# Nanobody replacements against a castor bean B3 domain

The surface covered by this nanobody combined a strand, an adjoining loop and parts of nearby helices on a TF-B3 domain-containing protein from Ricinus communis. Every structure here was modelled, and each verdict on binding is a prediction from the modelled interface, with nothing measured.

Target: MQRHSCSKVPEAVVAANKVASLNPFFKVNIRSSHVEHGSLTVPVEFFRSYAKKSIENVTLQVARRQWTVKLLIYRSPHQGCFSAGWSSFAKENSIQVGDACIFELVNSETMLLKVS

Starting nanobody: QVQLVESGGGVVQTGDSLMLSCTVSGHTDSIIDAGWFRQTPRKQREFVAAISVDYGSTIYGNSVKGRFTVSRDNAKNMVYLRMNSLKPEDTAVYFCAVKVFGISLSENEKDYHYWGQGTQVTVSS

This is the structural model for those sequences.
């Protein structure tokens, strides 16, 4: 069964945009730890593949609003996470366990990710 | 941490149809695209087809467009390749592959993160 989208943009608009997307993206299924612990595990190799310089912060965008989240990259184990700022983003966008979030890289210079 | 196993290969005649299956297991929730590639001896892998897991959009290599159909069953974690109007030049080892991030629907084998072992398809004259 399909899970709920994180974005509040109508599903028809989101689906049409994803079919036409030429930008890199990754997908995260929201689990209870992501809500309870205030951080989101993200794929470190995505950032290593597309970041033009070392990055400390990522900008998340939903519709016309933006949030800054801190990106932490751990060496052992190899993990990345959104830390500071993630819980505010999740609360303000009503992100719930079971949601599937799509993070699309729309600007690699500023590390801007559109979330849907 | 994704495993792929292809099945359905075999020996067929020119003009026949064949359906390949790819069973995907492990951390399947992160998969964004699945694709099929093929390889003949002494040649580079050739892109065959790819499908977006979430949206069902497809792309095809020029040599198979109109004859092959890629599809998926997300509930069963299966990807399929239906091959119609088979020709001797379709003879190859067919590989299933998946992406867990990146640009949607890539023809570039280097963009795929996990691969199966391949299944042989042989098309006789």
């Amino acid at each position: 069964m399909q899970r709920h989208s994180c974005s509040k943009v109508p599903e028809a608009v989101v689906a049409a945009n994803k079919v036409a997307s030429l930008n890199p993206f990754f997908k995260v299924n929201i689990r209870s730890s992501h809500v309870e612990h205030g951080s989101l595990t993200v794929p470190v190799e995505f950032f290593r593949s597309y970041a033009k310089k070392s990055i400390e912060n990522v900008t998340l965008q939903v519709a016309r609003r933006q949030w800054t989240v801190k990106l932490l990259i751990y060496r052992s184990p190899h993990q990345g996470c959104f830390s500071a700022g993630w819980s505010s983003f999740a609360k303000e966008n009503s992100i719930q366990v079971g949601d599937a979030c799509i993070f699309e890289l729309v600007n690699s210079e500023t590390m801007l990710l559109k979330v849907s | 941490q994704v495993q792929l196993v292809e099945s359905g290969g075999g020996v067929v005649q020119t003009g026949d149809s064949l359906m390949l299956s790819c069973t995907v297991s492990g951390h399947t929730d992160s998969i964004i695209d699945a694709g099929w590639f093929r390889q003949t001896p002494r040649k580079q892998r050739e892109f065959v087809a790819a499908i977006s897991v979430d949206y069902g959009s497809t792309i095809y290599g020029n040599s198979v467009k109109g004859r092959f159909t890629v599809s998926r069953d997300n509930a069963k974690n299966m990807v399929y390749l239906r091959m119609n109007s088979l020709k001797p030049e379709d003879t190859a080892v067919y590989f299933c592959a998946v992406k867990v991030f990146g640009i949607s629907l890539s023809e570039n084998e280097k963009d795929y993160h996990y691969w199966g072992q391949g299944t042989q398809v042989t098309v006789s004259s």

Numbering runs sequentially along each chain, without an antibody scheme. Replacements are always in the binder, and the incumbent is the best design up to that point.

## Y55I/G102I/I103L

In CDR2, Y55 rested against target A15 and K18. In CDR3, G102 made a backbone-to-backbone hydrogen bond with target F25, and I103 lay against target L22 and P24. The variant's predicted affinity decreased. It had no reliable pose, so the three effects could not be separated.

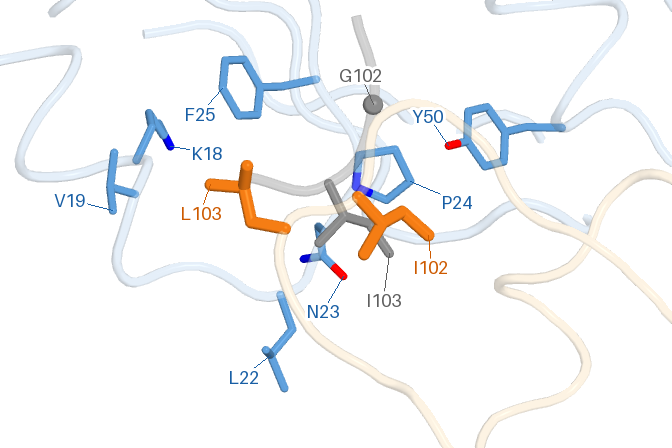
I103L and G102I near target L22, P24 and F25, with old side chains gray, new ones orange and target residues blue. In every panel, a dashed line is a polar contact in that particular model; the discussion ignores those that don't recur across predictions.

## S104T

S104 in CDR3 only grazed target F25. Relative to the incumbent, still the starting design, predicted binding deteriorated. The model could not place the variant confidently, and so faint a contact does not explain why an added methyl group mattered.

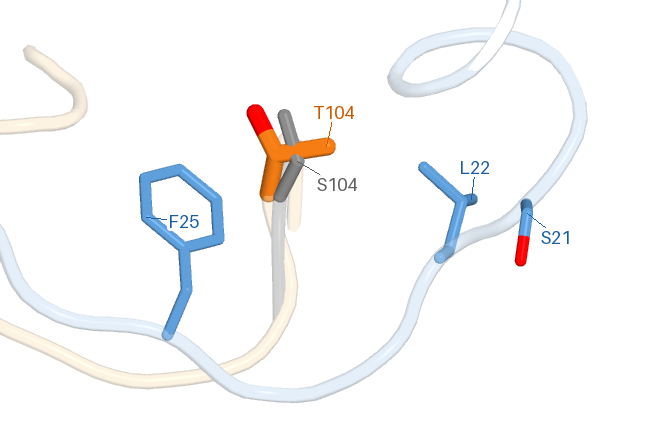
S104T beside target S21, L22 and F25.

## F101L/I103L

F101 in CDR3 nestled among target F26, E45, F46 and Y50, while I103 covered target L22 and P24. Computed binding was reduced, with no dependable pose. Both replacements stayed hydrophobic, suggesting that shape mattered at one or both positions.

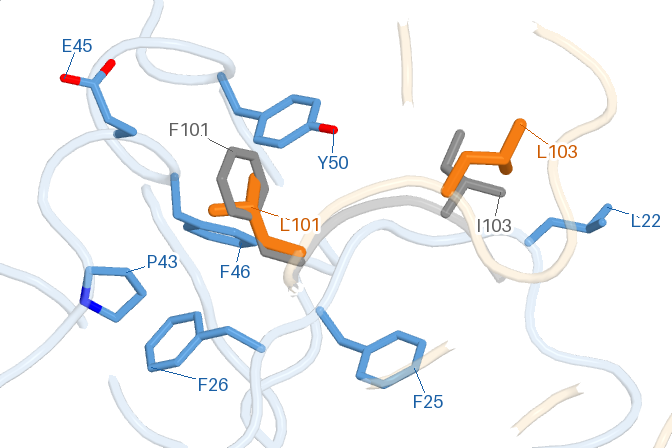
F101L/I103L laid onto the earlier design's pose, near target L22, F26, F46 and Y50.

## Y55R

This replaced only the tyrosine that leaned on target A15 and K18. With the incumbent as the baseline, Y55R raised predicted affinity greatly and was carried forward. The arginine merely brushed target N17, which does not account for so large a gain.

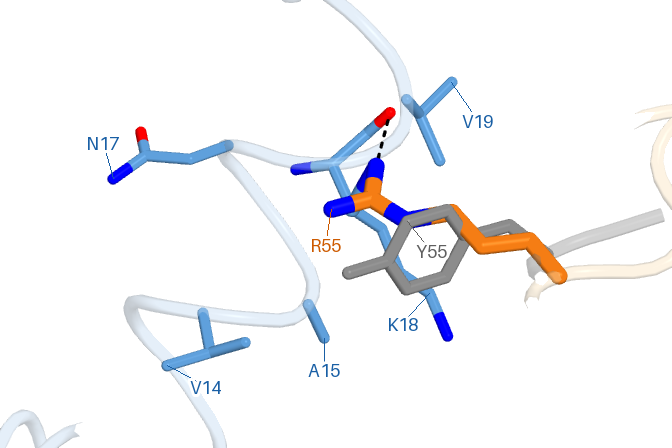
Y55R near target A15, N17, K18 and V19.

## S30D/D54Q/G102Y

S30 in CDR1 skimmed target K27, D54 in CDR2 formed a salt bridge with that lysine, and G102 bonded to the target F25 backbone. With these replacements, the binder was expected to fall far short of the incumbent. No trustworthy pose emerged. Neutral glutamine cannot keep a salt bridge, and tyrosine may have crowded the backbone pairing, but neither was tested alone.

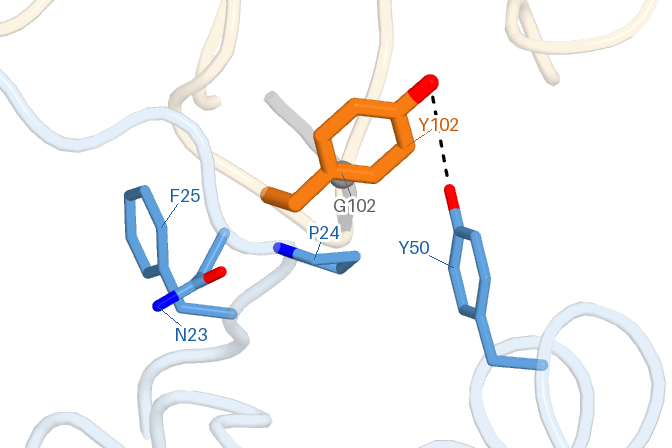
G102Y near target P24, F25 and Y50.

## I32W

I32 in CDR1 sat against target F25. The variant's predicted affinity dropped sharply, and its placement was uncertain. Tryptophan was probably too bulky for the space beside the target strand.

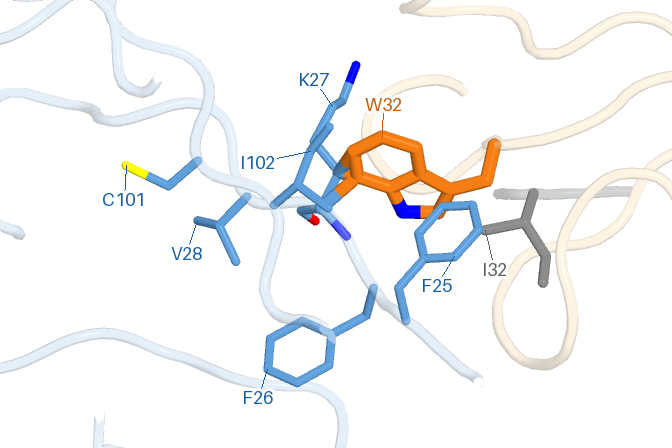
I32W beside target F25, F26, K27 and V28.

## S30R/G102S/S104A

S30 lightly touched target K27, G102 held its backbone bond to target F25, and S104 now lay against F25 too. Predicted binding deteriorated severely, without a credible pose. Arginine near the target lysine could be repulsive, and even serine might not fit where glycine did, though both explanations are guesses.

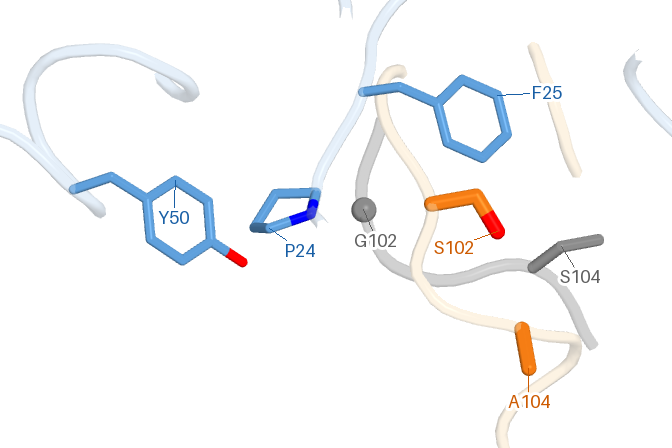
G102S and S104A near target P24, F25 and Y50.

## I31A/V100I

I31 in CDR1 hydrogen-bonded through the backbone to target K27, and V100 in CDR3 made marginal contact with target F26. Computed binding improved, and both replacements joined Y55R in the incumbent. A31 kept the bond, which evidently did not need isoleucine's side chain, and I100 grazed target F25 as well as F26. These small differences did not reveal which replacement helped.

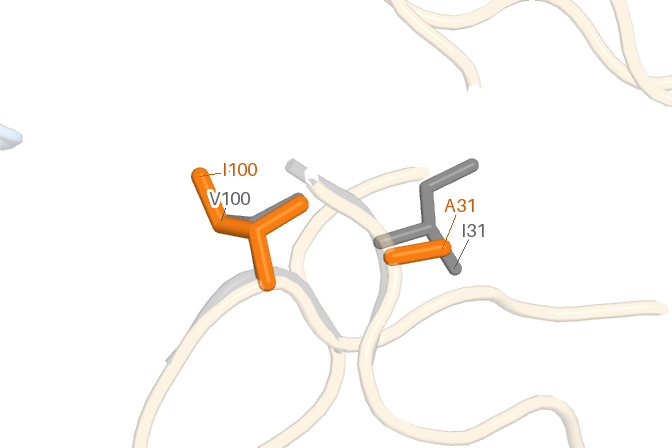
V100I and I31A, with no target residue close enough to be drawn.

## D29S/S30A/G102L

D29 in CDR1 formed salt bridges with target R3 and R31 and contacted target N29. S30 brushed target K27, and G102 paired with target F25. Against the incumbent, the variant lowered predicted affinity substantially and gave no convincing pose. Losing the acidic group or the glycine could each have contributed.

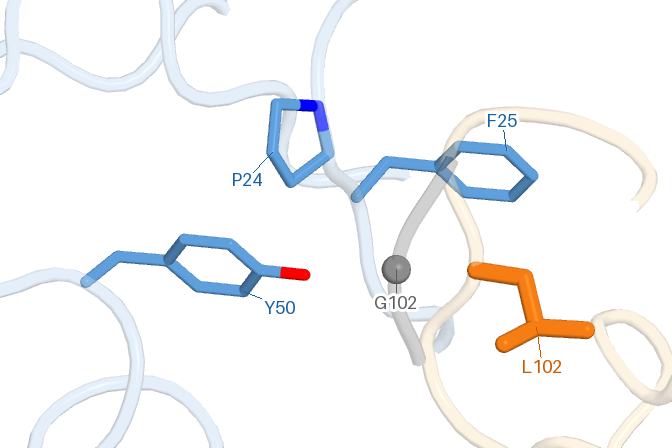
G102L laid onto the earlier design's pose, near target P24, F25 and Y50.

## F101L

Here the phenylalanine among target F26, E45, F46 and Y50 was replaced on its own. With leucine, the binder was predicted to underperform the incumbent badly. The pose was unreliable. Leucine is smaller and lacks a flat ring, so it probably suited these aromatic neighbours poorly.

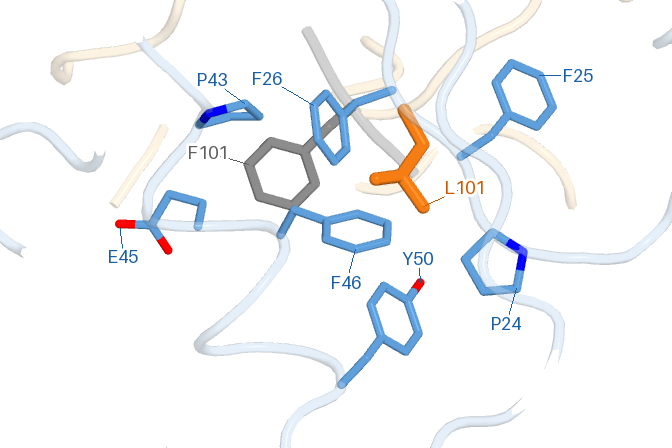
F101L among target F26, E45, F46 and Y50.

## F101I/I103S

F101 occupied that same aromatic pocket, and I103 covered target L22 and P24. The variant's predicted affinity decreased steeply, and the model settled on no firm arrangement. The loss of the ring may have been enough, but serine also removed hydrophobic surface at 103.

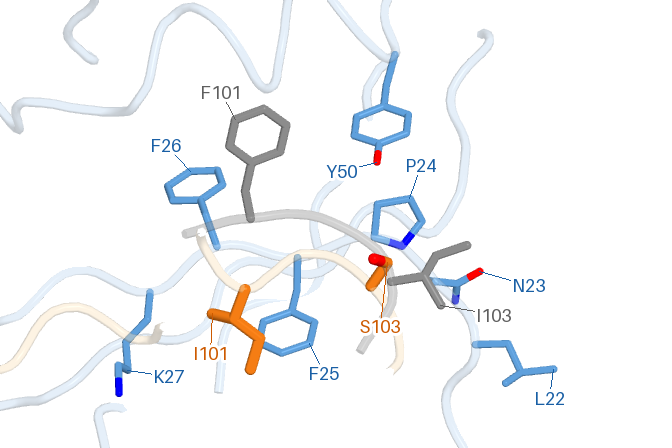
F101I/I103S laid onto the earlier design's pose, near target L22, P24, F26 and Y50.

## F101M

Methionine, long and flexible, replaced the ring that touched target F26, E45, F46 and Y50. Relative to the incumbent, predicted binding was far weaker. M101 still reached F26, E45 and F46 but missed Y50. Together with the leucine result, this suggested that the pocket needed phenylalanine's shape as well as its hydrophobicity.

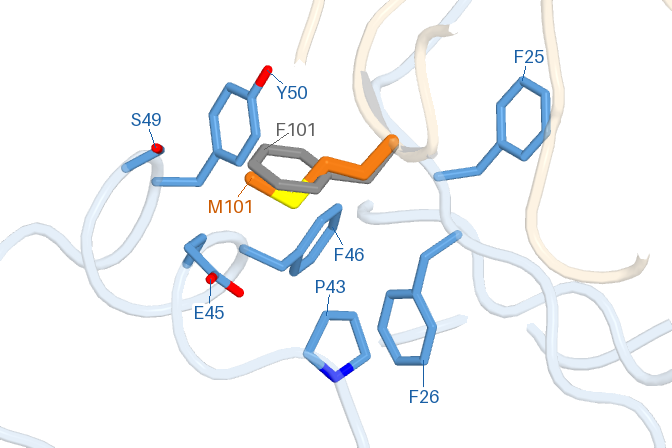
F101M among target F26, E45, F46 and Y50.

## R55G/I103L

In the incumbent, R55 now rested on target V19, and I103 on target L22 and P24. Computed binding was reduced. G55 had no lasting target contact, and L103 touched target N23 and P24 but left L22. The pose shifted and binder D54 lost its salt bridge to target K27, a plausible cost that could not be assigned to either replacement.

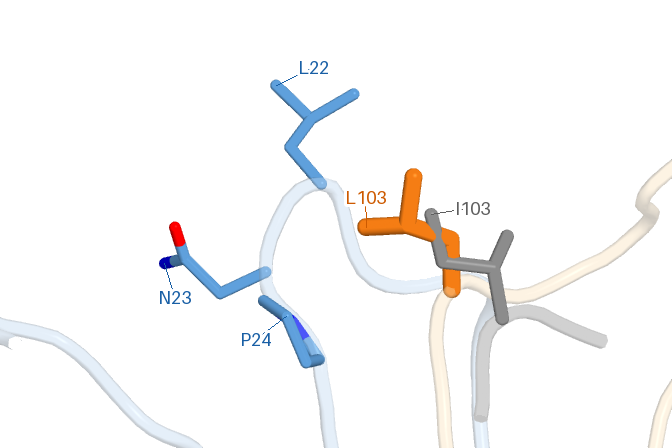
I103L beside target L22, N23 and P24.

## I103R/S104G/S106E

In CDR3, I103 contacted target L22 and P24, S104 lay against target F25, and S106 had no persistent target contact. These replacements raised predicted affinity above the incumbent's, and all three were carried forward.

R103 kept both contacts and added a hydrogen bond to the target L22 backbone. Arginine can lay its aliphatic stem on a nonpolar surface while its tip donates hydrogen bonds, which may have suited this loop, although its contribution was not isolated. G104 only skimmed target F25, and E106 made no steady contact. The gain came despite a pose shift and the loss of binder D29's salt bridge to target R31.

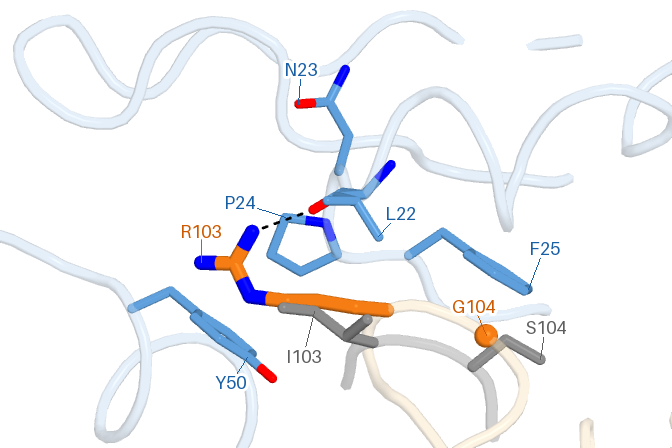
I103R and S104G near target L22, P24 and F25.

## D54W/R55K/R103Y

D54 formed its salt bridge with target K27, R55 by now had no stable target contact, and R103 touched target L22 and P24 while bonding to the L22 backbone. The variant was predicted to underperform the incumbent.

W54 contacted target K27 and I102 without the charge pairing, and K55 stayed unengaged. Y103 spread over target L22, N23, P24 and Y50 but lost the hydrogen bond. Binder D29 gained a backbone hydrogen bond to target K27 and recovered its salt bridge to target R31. The polar interactions lost at 54 and 103 may have outweighed these additions.

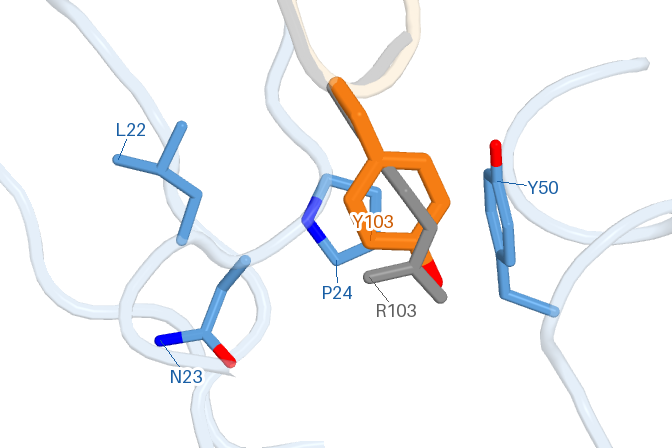
R103Y near target L22, N23, P24 and Y50, with the old binder laid onto the new pose.

## What this target wants from a binder

The best design carried I31A/Y55R/V100I/I103R/S104G/S106E. Its modelled interface was confident, and its predicted binding was far better than the start's.

Final nanobody: QVQLVESGGGVVQTGDSLMLSCTVSGHTDSAIDAGWFRQTPRKQREFVAAISVDRGSTIYGNSVKGRFTVSRDNAKNMVYLRMNSLKPEDTAVYFCAVKIFGRGLEENEKDYHYWGQGTQVTVSS

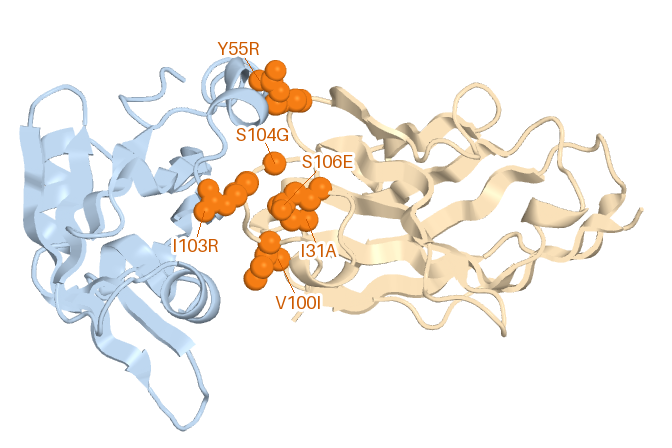
The whole final complex, with the target pale blue, the binder pale orange and side chains that differ from the start as orange spheres.

The predictions favored phenylalanine at binder position 101, set among target F26, E45, F46 and Y50, and isoleucine over tryptophan at 32, against target F25. They also favored keeping G102 for backbone pairing with target F25, D54 for the salt bridge to target K27, and arginine at 103 to cover target L22 and P24 and bond to the backbone. The evidence for those three came only from combined replacements.

Arginine was strongly preferred to tyrosine at 55, although contacts did not explain why. Binder D29 remained against target N29, but its salt bridges appeared dispensable. The predictions argued against non-aromatic replacements at 101, extra bulk at 32 or 102, threonine at 104, and trading the polar interactions at 54 and 103 for larger aromatic surfaces.